The target is endoribonuclease YoeB from Lactobacillaceae.

Target sequence: MNNWHVQAVKSARKDLKKARQSNLNRALMEIIDTLRTNPYAQTQSFEKLTPPAAGKYSRRLNSQHRVVYIIDIPSHTVTILSAWSHYE

Starting antibody Fv, numbered sequentially along each chain: VH: EVQLVQSGAEVKKPGESLKISCKGSGYTDTDDDIGWVRQMPGKGLEWMGIIHLDDPEKRYSPSFQGQVTISADKSISTAYLQWSSLKASDTAMYYCARTDELTEVMDFWGQGTLVTVSS VL: DIQMTQSPSSLSASVGDRVTITCRASQSVGDSLNWYQQKPGKAPKLLIYAISILQSGVPSRFSGSGSGTDFTLTISSLQPEDFATYYCQQNRDDDHTFGQGTKVEVK

The predicted pose of the binder on its target:
């Protein structure tokens, strides 16, 4: 669980708190564990978002909400951009 | 590897002030929070509050609001717990712990600072 | 505020025993329920979070279950290093309340 450093942008803290205080808490915990292990894992409806040049990926919390993140390979770091949005 | 090193044990008298510290070392994430936990002798764990090191926003348990001050100096990866006027009932072990910003669980703990307040 | 009540307050067990500790919340905490272990003279250590997710490095003999207000920590076959005090904690709201603890002692 120390392959990738996972962090969040400040604006995602409210989304993370909302998810933690909902019935999606377990799904969020599982996604965070996945990101720390392998942010490319083919689980949780993993998707590279359009446009590809933006370098954004998503994993689903449920049918309506997703975690959106970027990957920086040189620093071995994942940055969560949002945790409760369809359009961000 | 993340490590939290707390300041040494303190022996104080009622009415004295005190500031104890919790310094992160090794892998440090400036987005992580530091939580504080009290354990009175022979008693259980009590959550006191939390502070984010990078953006020193803080939150207290209602039981500790107004009783202590939590602060931080992000330039040295250090959180502080401070009393303006100690009471004998403040005698306890005080732990700091990294509170994971993403999960809000306390996944790494300092070694504790024993504070003894007696006349 | 959410109160967390553990049962029993203490128990005596032998190596190899199955140990079960319960935690009851005064109102629903969803799945925001964590378990910590504390050995004498040592800082607490996270065991389980989100009811049942084992922290890295925690042996598989530890498991968590439950939902809402009633939760259980189970040690399937107690080992000598498992004699300790166990705490549940809710982190659903802004006041991350611990239970009072359950001491597991050698029989």
């Amino acid at each position: 669980m120390n392959n990738w450093h996972v962090q969040a942008v400040k604006s995602a803290r409210k989304d993370l708190k909302k998810a933690r205080q909902s019935n999606l808490n377990r799904a969020l915990m599982e996604i965070i564990d996945t990101l720390r292990t392998n942010p490319y894992a083919q689980t949780q409806s993993f998707e590279k978002l359009t446009p590809p040049a933006a370098g954004k990926y998503s994993r689903r919390l449920n049918s309506q909400h997703r975690v959106v993140y970027i990957i920086d390979i040189p620093s071995h770091t994942v940055t969560i951009l949002s945790a409760w949005s369809h359009y961000e | 590897e993340v490590q939290l090193v707390q300041s040494g044990a303190e022996v104080k008298k009622p009415g004295e002030s005190l500031k104890i510290s919790c310094k992160g070392s090794g892998y440090t994430d400036t987005d992580d929070d530091i939580g504080w936990v009290r354990q009175m002798p022979g008693k259980g764990l009590e959550w006191m509050g939390i502070i984010h090191l990078d953006d020193p926003e803080k939150r207290y348990s209602p039981s500790f609001q107004g009783q202590v001050t939590i602060s931080a100096d992000k330039s040295i990866s250090t959180a502080y717990l401070q009393w303006s006027s100690l009471k004998a009932s403040d005698t306890a072990m005080y732990y700091c712990a990294r509170t994971d910003e993403l999960t809000e669980v306390m996944d790494f703990w300092g070694q504790g600072t024993l504070v003894t307040v007696s006349s | 505020d959410i109160q967390m009540t553990q049962s029993p307050s203490s128990l005596s067990a032998s190596v190899g025993d199955r140990v079960t500790i319960t935690c009851r919340a005064s109102q629903s905490v969803g799945d925001s329920l964590n378990w910590y272990q504390q050995k004498p003279g040592k800082a607490p250590k996270l065991l389980i979070y989100a009811i049942s997710i084992l922290q890295s490095g925690v042996p598989s003999r530890f498991s968590g279950s439950g939902s809402g207000t009633d939760f259980t920590l189970t040690i399937s076959s107690l080992q000598p290093e498992d004699f300790a005090t166990y705490y549940c904690q809710q982190n659903r709201d802004d006041d991350h309340t611990f239970g009072q603890g359950t001491k597991v002692e050698v029989k």

All structures and binding outcomes here are computational predictions, and none has been measured.

## Mutant 1: heavy-chain T103M

Heavy-chain T103M is classified as affinity-reducing in the prediction, relative to the parent sequence (the best design so far). Thr103, in CDR-H3, packs against target Met29 and Ile32. With methionine, the antibody cannot be placed reliably on the target. The longer side chain may not fit, but that remains a guess.

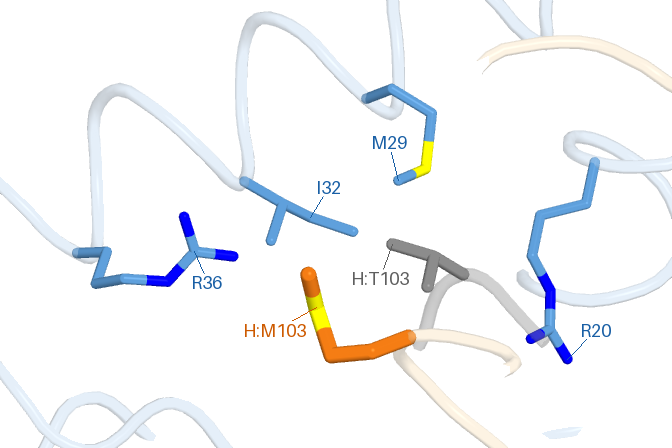
Heavy-chain T103M near target Met29 and Ile32, with the old side chain gray, the new one orange and target residues blue. These views use one predicted model apiece and draw its polar contacts as dashes; the text follows the consensus of the predictions, so the two can differ.

## Mutant 2: light-chain R92F

For light-chain R92F, we'd expect stronger binding than the parent's. Arg92, in CDR-L3, hydrogen-bonds to target Gln21. Phenylalanine keeps the bond made through its own backbone and adds packing against Gln21. Removing a positive charge near target Lys17 and Arg20 may also help. R92F enters the parent sequence.

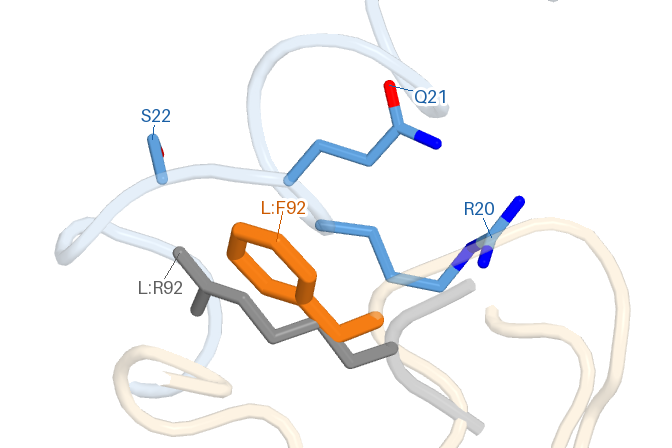
Light-chain R92F beside target Arg20, Gln21 and Ser22.

## Mutant 3: heavy-chain D29T and L102M

Our model suggests that heavy-chain D29T with L102M hinders recognition of the target. In CDR-H1, Asp29 hydrogen-bonds to and packs against target His5, whereas threonine makes no lasting contact. In CDR-H3, Leu102 rests on target Val6, Leu16 and Ile32; methionine trades Val6 for Gln7 and Ala8. Either substitution could be responsible, and neither is kept.

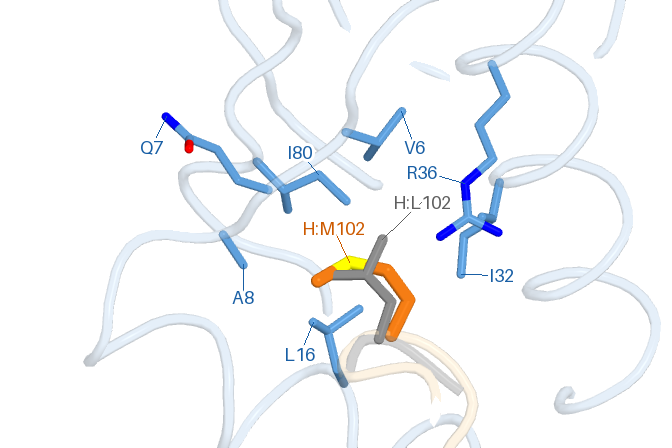
Heavy-chain L102M among target Val6, Gln7, Ala8, Leu16 and Ile32.

## Mutant 4: heavy-chain L102V

The heavy-chain L102V variant shows reduced predicted binding. Valine retains target Leu16 and Ile32 and touches Ile80, but loses Val6. The shorter side chain probably fills this hydrophobic patch less well than leucine.

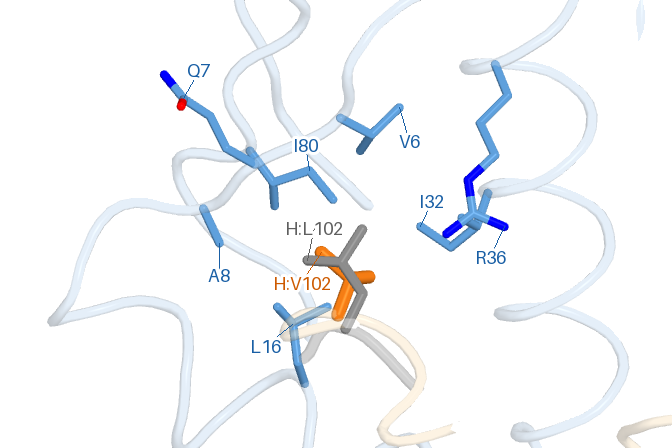
Heavy-chain L102V among target Val6, Leu16, Ile32 and Ile80.

## Mutant 5: light-chain G30D

Light-chain G30D is predicted to be affinity-reducing. Gly30, in CDR-L1, only grazes target Ser22 and Asn23, and aspartate just brushes Ser22. Neighboring light-chain Asp31 loses its contacts with target Asn23 and the Asn25 backbone, so a side chain here may disturb the loop.

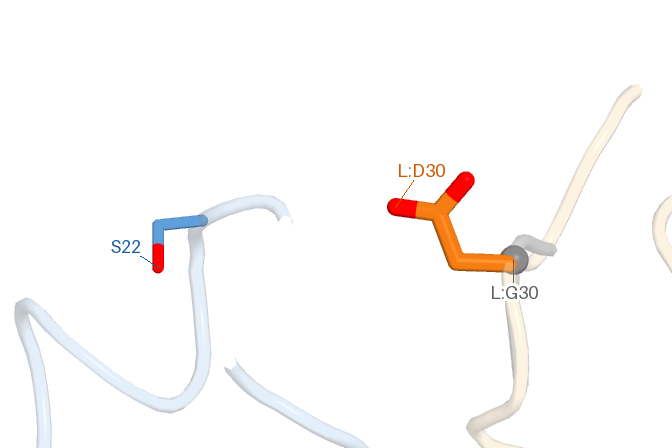
Light-chain G30D near target Ser22, with the old binder superimposed on the new pose.

## Mutant 6: heavy-chain D33Y

With heavy-chain D33Y, we'd expect binding on par with the parent's. Asp33, in CDR-H1, has no consistent target contact, and tyrosine hardly reaches target Arg13. Heavy-chain Glu57 gains a salt bridge to Arg13, while packing on target Leu16 and Met29 thins. These changes may cancel, and Asp33 stays.

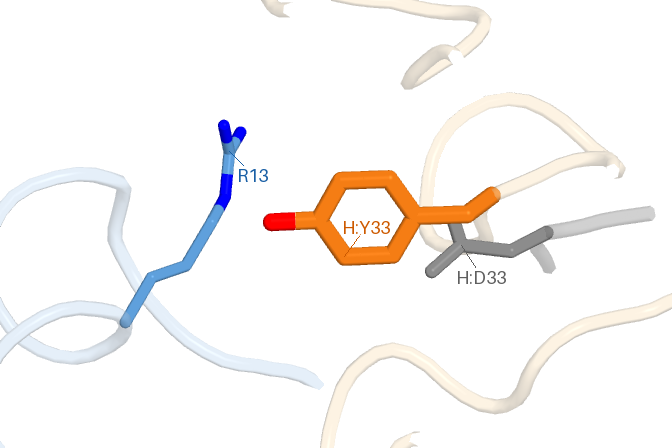
Heavy-chain D33Y near target Arg13.

## Mutant 7: light-chain G30S

The model suggests that light-chain G30S hinders recognition. Like glycine, serine only skims target Ser22 and Asn23, yet the contacts of light-chain Asp31 shift again. Since even a small, uncharged side chain is unfavorable, the loop may depend on glycine's backbone freedom.

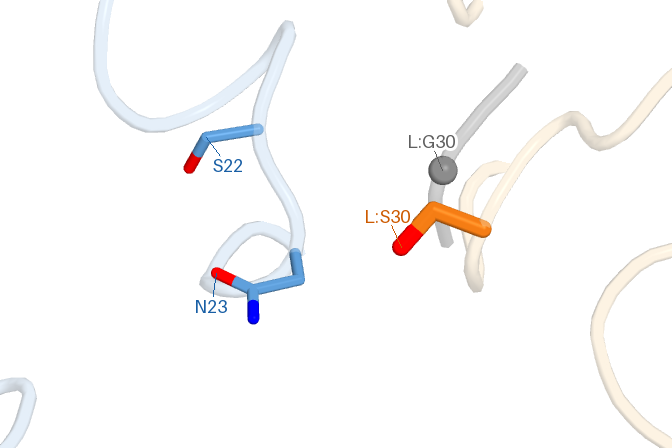
Light-chain G30S beside target Ser22 and Asn23.

## Mutant 8: heavy-chain L102I

Heavy-chain L102I shows reduced binding in the prediction. Isoleucine keeps target Val6, Leu16 and Ile32 and adds Gln7, so its own contacts do not explain the result. Like valine, it branches next to the backbone, which may suit this site less well than leucine's shape.

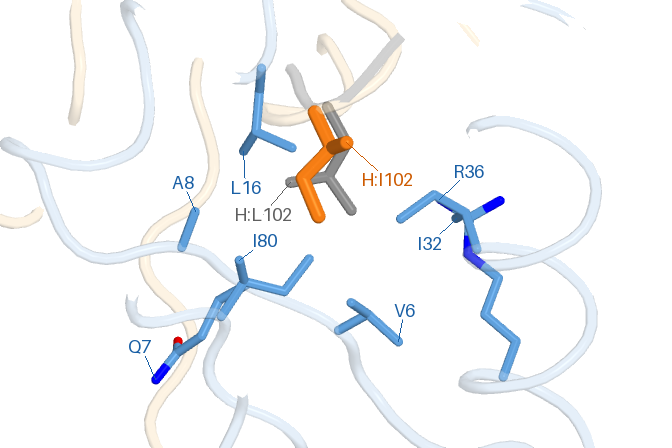
Heavy-chain L102I among target Val6, Gln7, Leu16 and Ile32.

## Mutant 9: light-chain F92K

The computed classification of light-chain F92K is affinity-reducing. Lysine preserves both the backbone hydrogen bond and the packing with target Gln21. Phenylalanine now outperforms both arginine and lysine, suggesting that a neutral ring suits this basic surface better than a flexible, positive side chain.

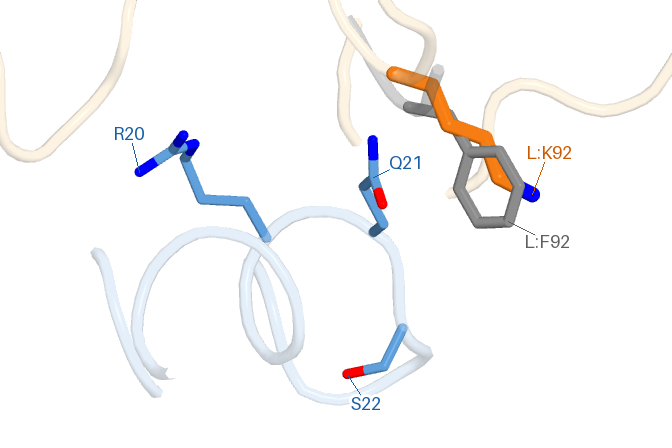
Light-chain F92K beside target Arg20, Gln21 and Ser22.

## Mutant 10: light-chain S32Q

For light-chain S32Q, we'd expect about the same binding as the parent's. Ser32, in CDR-L1, hydrogen-bonds to target Asn25 and the Arg20 backbone; glutamine instead packs against Arg20, which may compensate. Light-chain Asp31 loses the same contacts as in several earlier mutants, so those losses alone cannot explain weaker predicted binding. Ser32 stays.

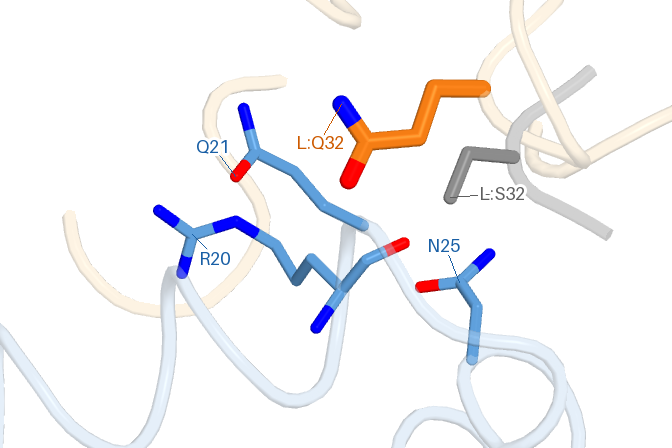
Light-chain S32Q near target Arg20, Gln21 and Asn25.

## Mutant 11: light-chain I53L

Our model suggests that light-chain I53L enhances recognition. Ile53, in CDR-L2, lies against target Arg26 and Met29. Leucine keeps both and also reaches Glu30, apparently fitting this helix face better with a side chain of the same size. I53L joins the parent sequence.

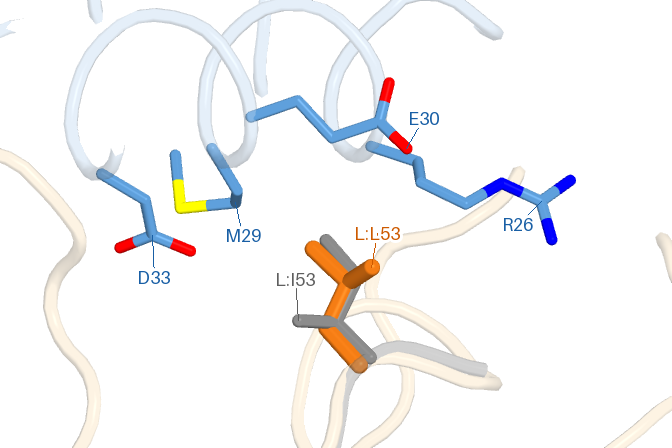
Light-chain I53L against target Arg26, Met29 and Glu30.

## Mutant 12: light-chain G30D

On the updated parent, light-chain G30D shows greatly reduced predicted binding. Aspartate now packs against target Asn23 and hydrogen-bonds to its backbone, where glycine made only glancing contact. Light-chain Asp31, however, loses Asn23 and its bond to the target Asn25 backbone. The new contacts seemingly cannot repay the loss of glycine.

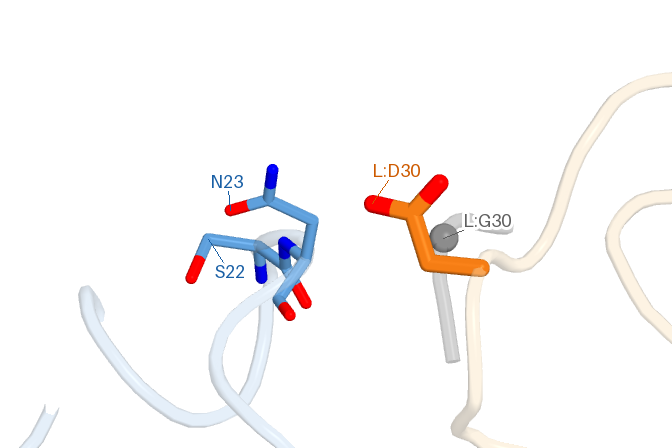
Light-chain G30D beside target Ser22 and Asn23.

## Mutant 13: light-chain D31N and L53Y

Light-chain D31N with L53Y is predicted to be strongly affinity-reducing. Asp31 packs against target Asn23, Asn25 and Arg26 and hydrogen-bonds to the Asn25 and Arg26 backbone. Asparagine retains only the packing on Asn25. Tyr53 keeps target Met29 and Glu30 but loses Arg26. Both positions thus let go of Arg26, and their effects cannot be separated.

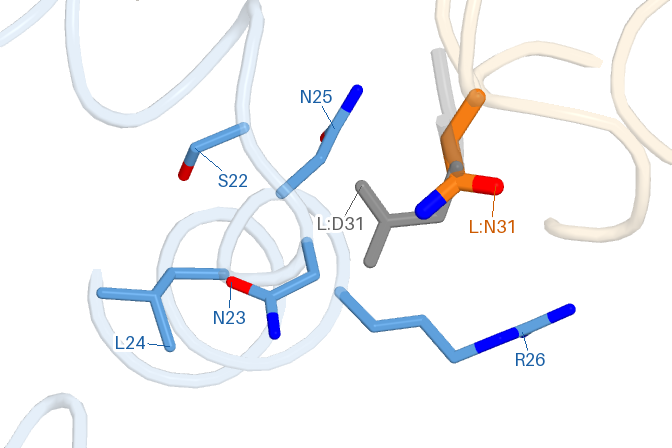
Light-chain D31N beside target Asn23, Asn25 and Arg26.

## Mutant 14: heavy-chain E104W

For heavy-chain E104W, we'd expect weaker binding than the parent's. Glu104, in CDR-H3, packs against target Arg20 and forms a salt bridge with it. Tryptophan packs against Lys17 and Arg20 but cannot pair with their charges, which probably outweighs the added contact.

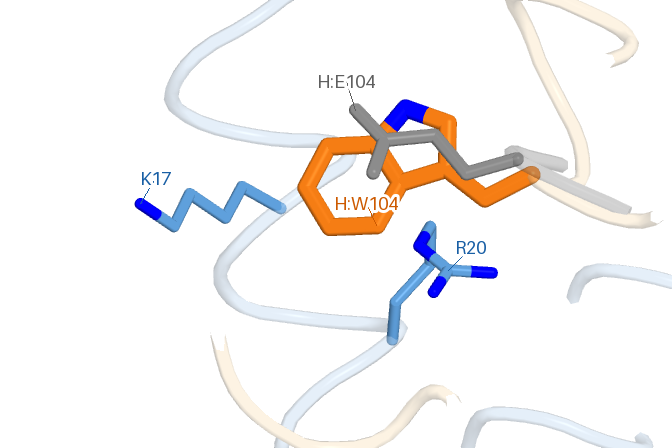
Heavy-chain E104W near target Lys17 and Arg20.

## Mutant 15: light-chain G30W

The model suggests that light-chain G30W hinders recognition. Tryptophan turns glycine's light touch on target Ser22 and Asn23 into real packing, but light-chain Asp31 again loses Asn23. Small, acidic and aromatic replacements all fare worse, consistent with a loop that needs glycine.

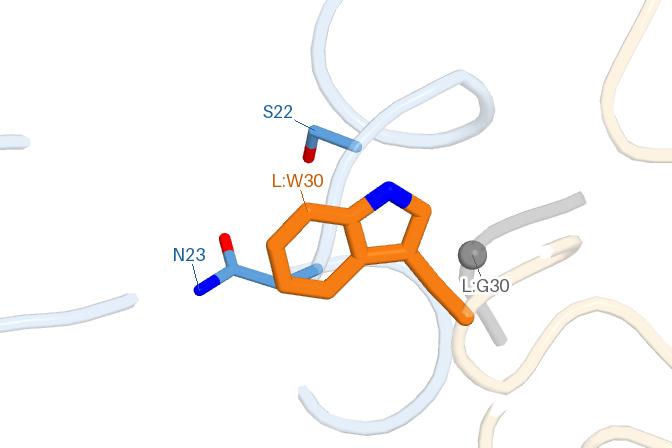
Light-chain G30W against target Ser22 and Asn23.

## Mutant 16: heavy-chain D31N and V105L

Heavy-chain D31N with V105L shows improved predicted binding. In CDR-H1, Asp31 grazes target His5 and Gln7, whereas asparagine holds no lasting contact. In CDR-H3, Val105 has no regular target partner, and leucine just reaches target Met29. Light-chain Asn91 gains packing on target Arg20. These small changes do not clearly explain the gain, and neither substitution can be credited alone. Both enter the parent sequence.

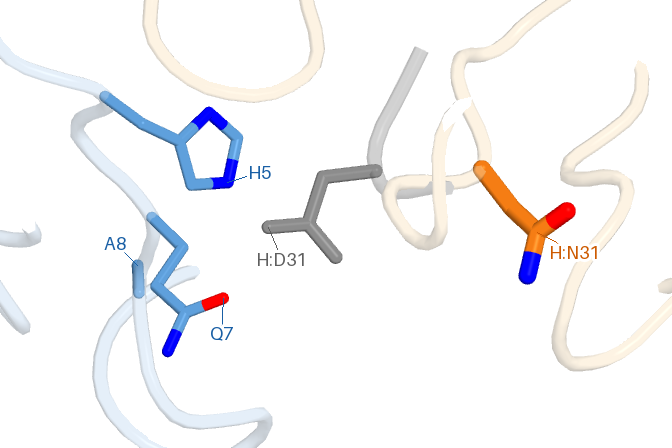
Heavy-chain D31N near target His5, Gln7 and Ala8.

## Mutant 17: light-chain D31M

Light-chain D31M is computed to be strongly affinity-reducing. Methionine still packs against target Asn25 and Arg26, but Asn23 and all of the aspartate's hydrogen bonds are lost. Together with the asparagine mutant, this suggests a need for a carboxylate, a good acceptor for backbone NH groups at the start of a helix.

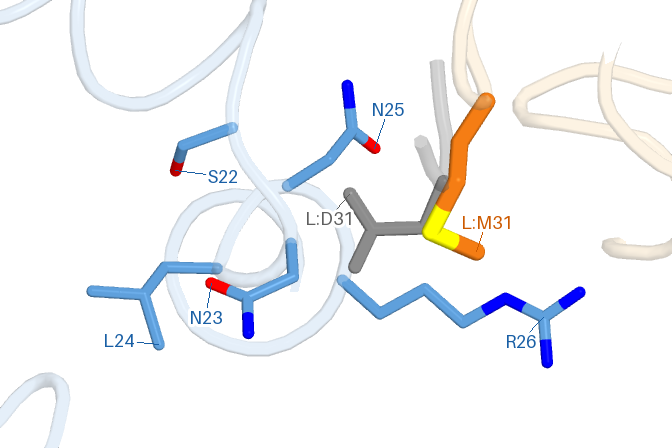
Light-chain D31M beside target Asn23, Asn25 and Arg26.

## The resulting design

The best design is mutant 16, carrying light-chain R92F and I53L and heavy-chain D31N and V105L. Its interface is confidently modelled, and it is predicted to bind far better than the starting antibody.

Final sequence: VH: EVQLVQSGAEVKKPGESLKISCKGSGYTDTNDDIGWVRQMPGKGLEWMGIIHLDDPEKRYSPSFQGQVTISADKSISTAYLQWSSLKASDTAMYYCARTDELTELMDFWGQGTLVTVSS VL: DIQMTQSPSSLSASVGDRVTITCRASQSVGDSLNWYQQKPGKAPKLLIYAISLLQSGVPSRFSGSGSGTDFTLTISSLQPEDFATYYCQQNFDDDHTFGQGTKVEVK

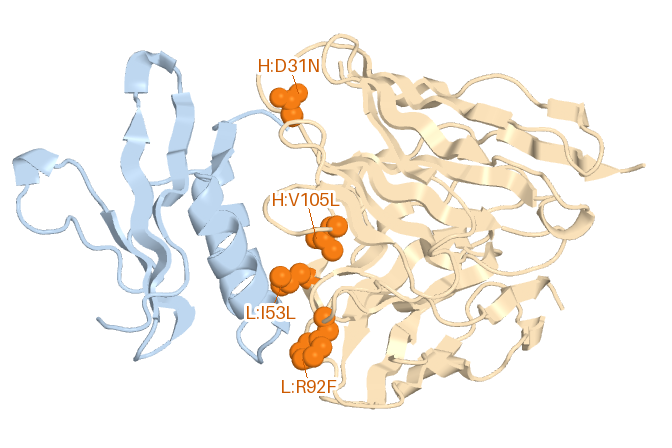
The whole final complex, with the target pale blue, the binder pale orange and side chains that differ from the start as orange spheres.

## What this target wants

The predictions favor acidic side chains facing the target's basic residues. Heavy-chain Asp55, Asp100, Glu101 and Glu104 pair with target Lys10, Arg36, Arg13 and Arg20, respectively, and light-chain Asp94 pairs with Lys17. Of these pairs, only that of Glu104 is tested by substitution.

Hydrophobic contacts appear sensitive to shape. The model prefers leucine at heavy-chain 102, against target Val6, Leu16 and Ile32, and threonine at 103, against Met29 and Ile32. In the light chain, it prefers leucine at 53, along target Arg26 and Glu30, and phenylalanine at 92, on Gln21. CDR-L1 does best with Gly30 followed by Asp31, which grips the target backbone at Asn25 and Arg26.

The predictions argue against replacing that glycine or aspartate, placing a positive charge at light-chain 92, β-branching at heavy-chain 102, methionine at 103, and trading the salt bridge at 104 for bulk.